The surface this nanobody covers is a mostly helical patch on a UPF0033 domain-containing protein from Actinobacillus, where nonpolar side chains lie among acidic and basic ones.

Target sequence: MMEIRRLDFRGYMCPMPVLMAHRALKQLPPHTQILFRLNKQSDIRDFELLCDEMGLVLKEKRESEDEIQLVIVSLD

Starting nanobody: QVQLQESGGGLVQAGGSLRLSCAASGNTSGLLLVGWYRQAPGKEREFVAAIIGDRLIFYADSVKGRFTISRDNAKNTVYLQMNSLKPEDTAVYYCASGDFDYWGQGTQVTVSS

Co-folded model of the target and the binder:
Amino acid sequence: MMEIRRLDFRGYMCPMPVLMAHRALKQLPPHTQILFRLNKQSDIRDFELLCDEMGLVLKEKRESEDEIQLVIVSLD
Amino acid sequence: QVQLQESGGGLVQAGGSLRLSCAASGNTSGLLLVGWYRQAPGKEREFVAAIIGDRLIFYADSVKGRFTISRDNAKNTVYLQMNSLKPEDTAVYYCASGDFDYWGQGTQVTVSS
């Protein structure tokens, strides 16, 4: 059973979204995925590196005119 | 249980440099993210810099280009090199784990004009 959580970080400026994402991803149970909504100024590369450091998978990346959405999966 | 200990604070003239250290001991396996924060009298604690793993580094806008964060994993120590210090950098500096469960005791940095 894959649970999905949605977190809206569009109101936060760098580096707060990455720091808060780290905290959220560290505290979640295995087999959980999180959708992060980010403002357009966010750097997706920061989240790619975060996933590499945490051993997580960046499953999806969606960029639109207004926002960036990232889906990160915790498979344990 | 992790213990964090800051060191390297002191009194310095404006334009000077200091290097802060954040030494970690105990169960350090959970210290992927270490951050530096500071609190001046009468102000809220504010973010200064953070390092995640070896390569992901962030700075507050007010310190970019003047401060450098780094880590030595063999020593379980994170450093903050502070150059071109200004009186407004005066504060107690704290290091903390990324989940904020563990904080150091703080080290005073005072920058005189």

All structures and binding effects here are computed predictions, not measurements. Residues are numbered sequentially along each chain, without an antibody scheme.

At the start, the binder's CDR2 lies against target Pro15, Val18, Leu49, Leu50 and their neighbours, while its framework Phe47 covers target Pro15 and Leu19. CDR1 reaches target Leu19, His22 and Glu53, and CDR3 pairs with target Lys26. Each design makes replacements in the incumbent, the best binder so far.

The first design makes L56I in CDR2, where leucine rests against target Asp46, Leu49 and Leu50. It scores below the starting nanobody. No reliable pose emerges, but since both residues are nonpolar, the position of the side chain's branch may matter.

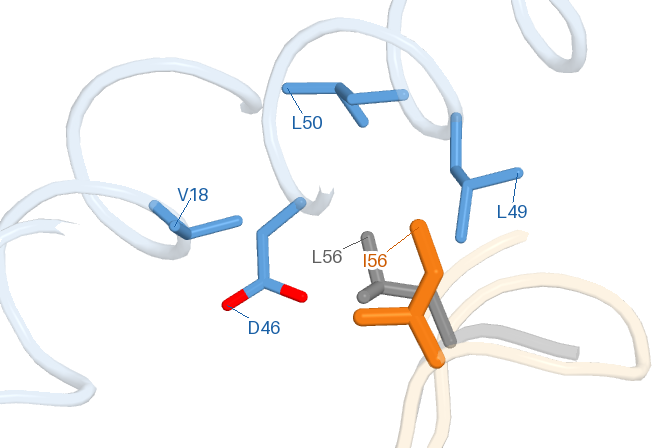
L56I, with the old side chain in gray, the new one in orange, and target Val18, Asp46, Leu49 and Leu50 in blue. Dashes in these pictures mark polar contacts in a single prediction; the text goes by what most predictions agree on, which may be fewer bonds.

Next come L33I, L56N, F58W and F100Y. Besides Leu56, these replace CDR1 Leu33, on target Leu19 and His22; CDR2 Phe58, on target Cys14, Pro15, Val18 and Asp46; and CDR3 Phe100, which grazes target Arg23. The design ranks lower. Its placement is uncertain, and no single replacement can be blamed.

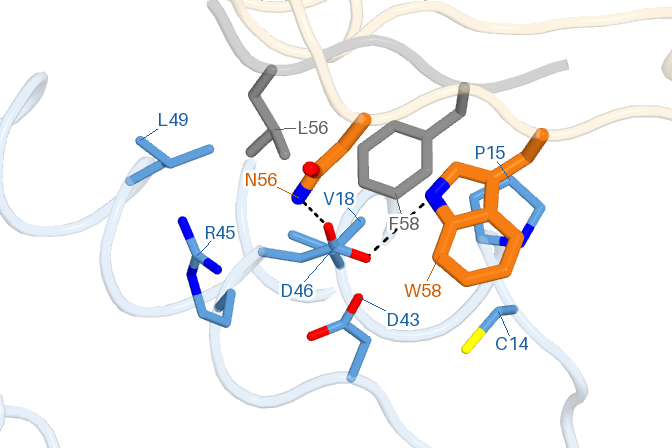
F58W and L56N with target Cys14, Pro15, Val18, Asp46 and Leu49.

F58L alone exchanges the ring on target Cys14, Pro15, Val18 and Asp46 for a smaller side chain. It comes out ahead in the prediction and becomes the incumbent. Leu58 sits on target Pro15, Val18 and Leu19, while binder Leu33 lets go of Leu19. Binder Arg55 gains packing on target Leu49, a salt bridge to Asp52 and a backbone hydrogen bond to Glu53. Leucine probably fits this nonpolar spot better, letting the rest of CDR2 settle.

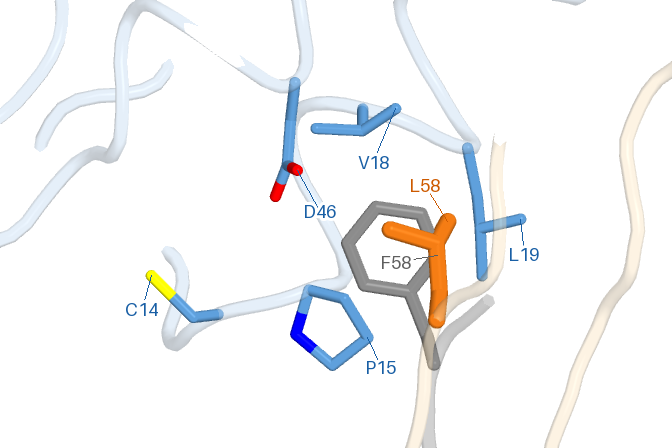
F58L with target Cys14, Pro15, Val18, Leu19 and Asp46.

D54P replaces a CDR2 aspartate that only brushes target Glu53. The design underperforms in silico. Proline packs against Glu53, but binder Arg55 loses its salt bridge to target Asp52, perhaps because proline constrains the loop.

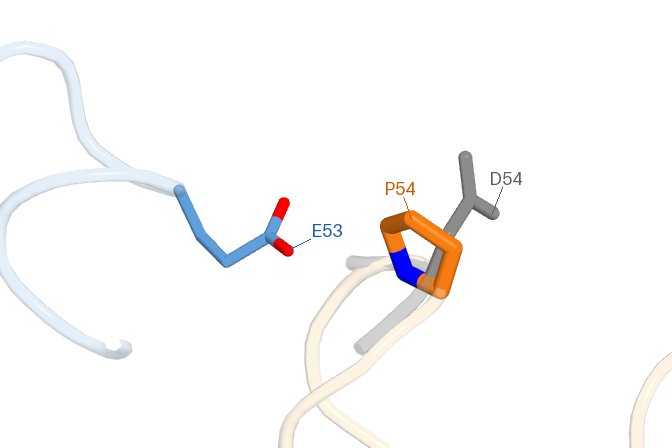
D54P beside target Glu53.

I52P, G53F, D54N and R55Y rewrite a stretch of CDR2. Binder Ile52 lies on target His22 and Leu50, Gly53 and Asp54 skim target Glu53, and Arg55 engages target Leu49, Asp52 and Glu53. The result scores far below the incumbent. No dependable pose shows why, though a distorted loop and the loss of arginine's charge are both plausible.

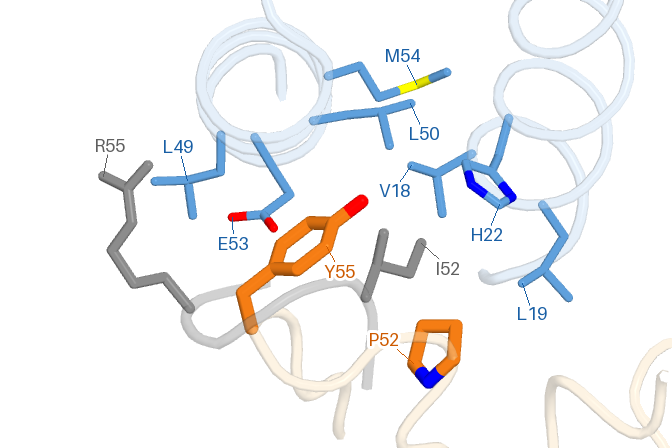
R55Y and I52P with target His22, Leu49, Leu50, Glu53 and Met54.

R55K and L58F change the arginine that pairs with target Asp52 and Glu53 and the leucine on target Pro15, Val18 and Leu19. This design is expected to be a weaker binder. Lys55 hardly reaches target Glu53, Phe58 trades target Leu19 for Asp46, and binder Leu33 regains Leu19. Lysine may be a poor substitute, but Arg55 also lacks its contacts in the starting design, so the restored ring could be responsible.

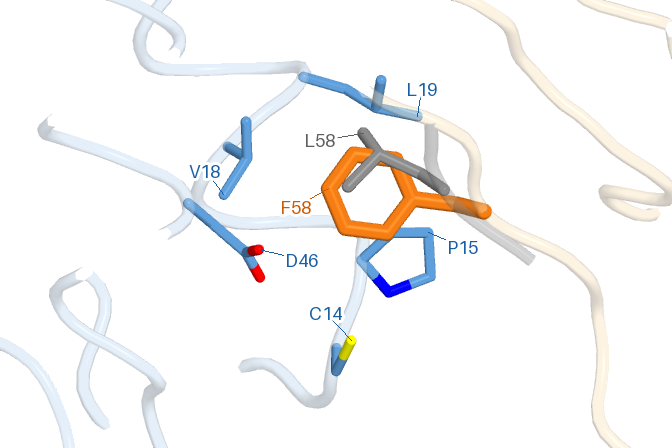
L58F with target Cys14, Pro15, Val18, Leu19 and Asp46.

Another design combines I52F, G53L, D54R and L58F, enlarging the residue on target His22 and Leu50, the two beside Glu53, and the one on Pro15, Val18 and Leu19. It ranks far lower. The complex cannot be modelled with confidence, so crowding in CDR2 is only a guess.

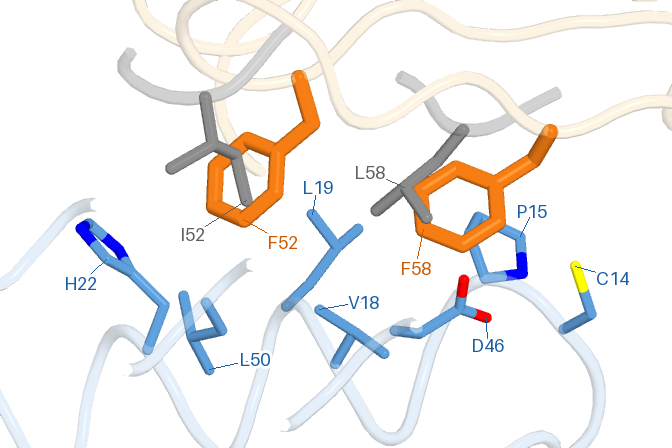
L58F and I52F with target Pro15, Val18, Leu19, His22 and Leu50.

L33Y, I52K, G53E and L58R alter the CDR1 leucine on target His22 and put charges at CDR2 positions facing target Leu50, Glu53 and the Pro15 patch. In the prediction, the design comes out far behind. It has no settled pose, possibly because burying charges against nonpolar surface is costly.

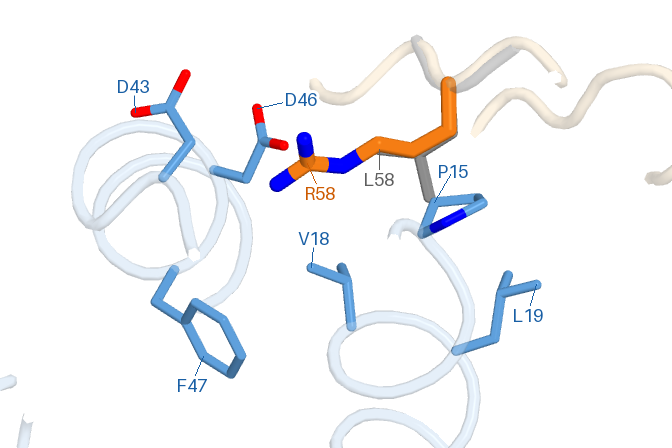
L58R laid onto the earlier design's pose, with target Pro15, Val18, Leu19, Asp43, Asp46 and Phe47.

D99V replaces a CDR3 aspartate that hydrogen bonds to target His22, contacts Arg23 and forms a salt bridge with Lys26. It scores below the incumbent. Valine keeps a backbone hydrogen bond to target Arg23 and leans on Leu19, but the His22 and Lys26 interactions go, and binder Arg55 leaves target Leu49. The new packing apparently cannot repay the lost polar contacts.

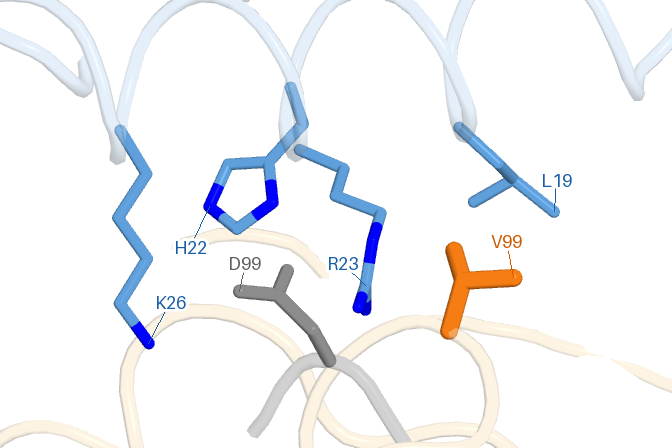
D99V with target Leu19, His22, Arg23 and Lys26.

L32I and L56T replace the CDR1 leucine on target Met54 and the CDR2 leucine on target Asp46, Leu49 and Leu50. The pair underperforms by a wide margin in silico. There is no trustworthy pose, but the result fits a preference for leucine at binder position 56.

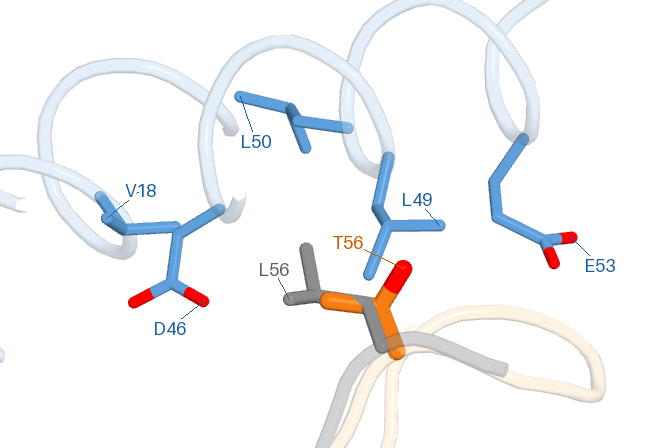
L56T laid onto the earlier design's pose, with target Val18, Asp46, Leu49, Leu50 and Glu53.

I52M, G53L, L56H and D99E come together. The first three old residues meet the target around His22, Leu50 and Glu53, and the aspartate pairs with target Lys26. A much weaker binder is expected. With the pose unresolved, contacts cannot explain the drop.

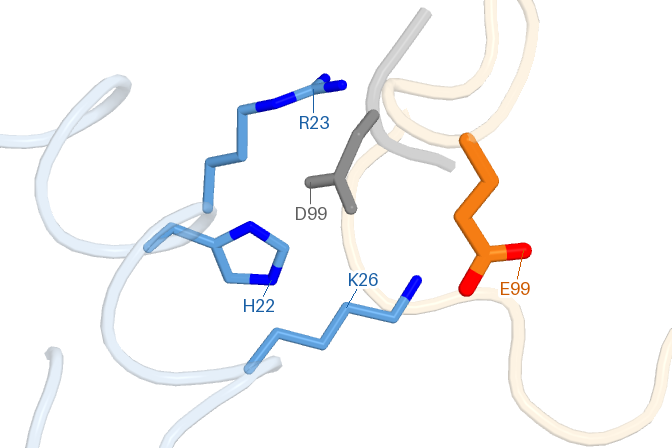
D99E laid onto the earlier design's pose, with target His22, Arg23 and Lys26.

L32R, G53F, L58I and G98D replace the leucines on target Met54 and the Pro15 patch, along with glycines that lightly touch target Glu53 and Lys26. This design ranks far below the incumbent and finds no clear placement. Every design replacing binder Gly53 has fallen sharply, which may reflect a need for its small size or flexibility, although none isolates it.

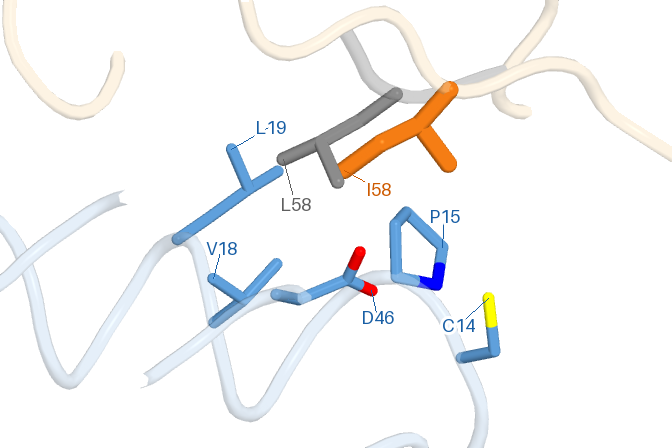
L58I with target Cys14, Pro15, Val18, Leu19 and Asp46.

G98N and F100D act on CDR3, where Gly98 grazes target Lys26 and Phe100 has no lasting contact. The design outperforms the incumbent in silico, and both replacements are carried forward with F58L. Asn98 makes a backbone hydrogen bond to target Lys26, Asp100 forms a salt bridge with target Arg23, and binder Asp101 gains one with Lys26. A more polar, acidic loop likely suits this basic edge, though the two replacements cannot be separated.

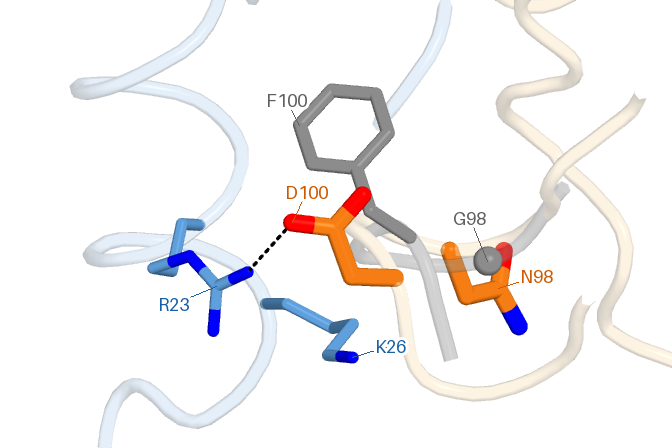
G98N and F100D with target Arg23 and Lys26.

R55N and L58W replace the arginine now on target Leu49 and Glu53 and the leucine on target Pro15, Val18 and Leu19. The design scores far below the new incumbent. No convincing pose results; the lost salt bridge, an oversized ring, or both may be the cause.

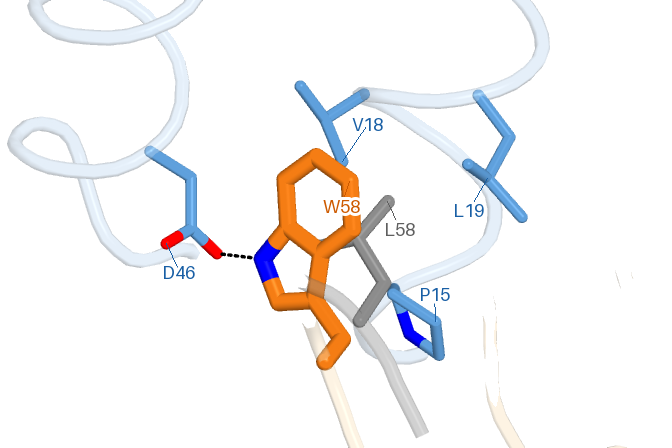
L58W with target Pro15, Val18, Leu19 and Asp46.

L32I, D54P, L58F and D100F span all three loops. Binder Leu32 rests on target Glu53 and Met54, Asp54 has a backbone hydrogen bond to target Glu53, Leu58 covers the Pro15 patch, and Asp100 pairs with target Arg23. The combination comes out far behind in the prediction. Ile32 moves to target His22, Pro54 presses on target Glu53, Phe58 again trades target Leu19 for Asp46, and Phe100 merely brushes Leu19. Binder Ile52 loses target His22, and Arg55 loses its packing and backbone hydrogen bond. These losses probably add up.

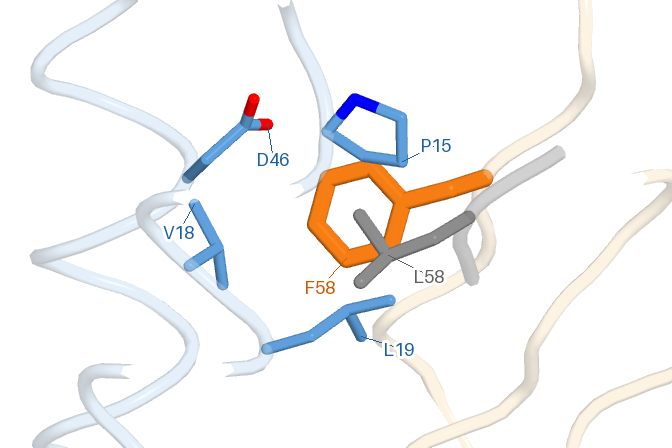
L58F with target Pro15, Val18, Leu19 and Asp46.

L31D, V34I, I52F and D54R change two CDR1 residues without steady contacts, the isoleucine on target His22 and Leu50, and the aspartate hydrogen bonded to target Glu53. The design ranks higher and becomes the incumbent. Phe52 spans target His22, Leu50, Glu53 and Met54, the last two no longer touched by binder Leu32. Arg54 keeps the backbone bond, while Asp31 and Ile34 stay out of steady contact. Binder Leu33 gains target Leu19, Leu58 gains target Asp46, and Asn98 moves its hydrogen bond from target Lys26 to the Leu19 backbone. The broader ring and a positive charge near the target's acids may both help, but neither is isolated. Both also occur in the much lower-ranked design with G53L and L58F, so their context seems to matter.

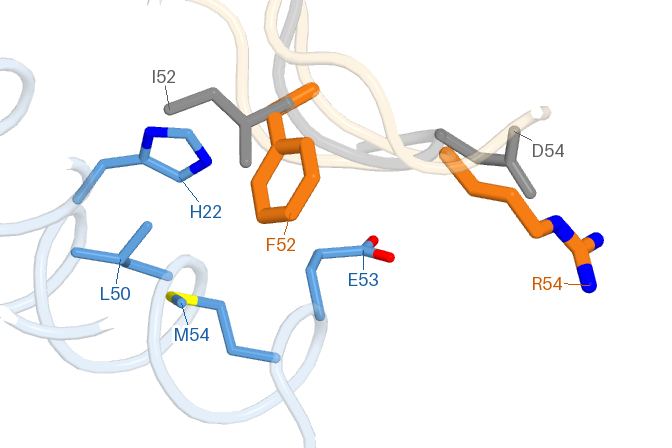
I52F and D54R with target His22, Leu50, Glu53 and Met54.

This design is the best overall, carrying L31D, V34I, I52F, D54R, F58L, G98N and F100D. It ranks far higher than the start, and its interface is predicted with confidence.

Final nanobody: QVQLQESGGGLVQAGGSLRLSCAASGNTSGDLLIGWYRQAPGKEREFVAAIFGRRLILYADSVKGRFTISRDNAKNTVYLQMNSLKPEDTAVYYCASNDDDYWGQGTQVTVSS

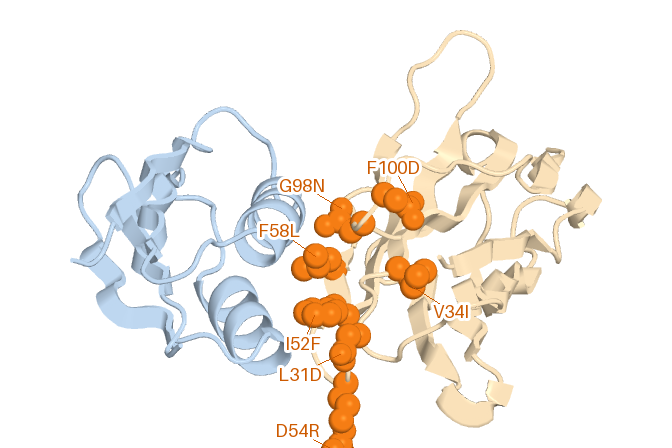
The whole final complex, with the target pale blue, the binder pale orange and side chains that differ from the start as orange spheres.

Against this target, the predictions favor a closely fitted nonpolar center with complementary charges on either side. In the center, binder Leu58 and Phe47 cover the target around Pro15 and Leu19, Leu56 covers target Leu49 and Leu50, Leu33 meets target Leu19 and His22, and Phe52 reaches from target His22 to Met54. On the acidic side, they favor Arg55 against target Asp52 and Glu53. On the basic side, they favor a polar, acidic CDR3 that includes Asp100, with Asn98 bonding to target Leu19 and His22, Asp99 to Lys26, and Asp101 to Arg23. Single replacements argue against isoleucine at binder position 56, phenylalanine at 58, proline at 54 and valine at 99. With less certainty, the combined designs argue against replacing Gly53 or Arg55, or putting polar or charged side chains at binder positions 52, 56 and 58.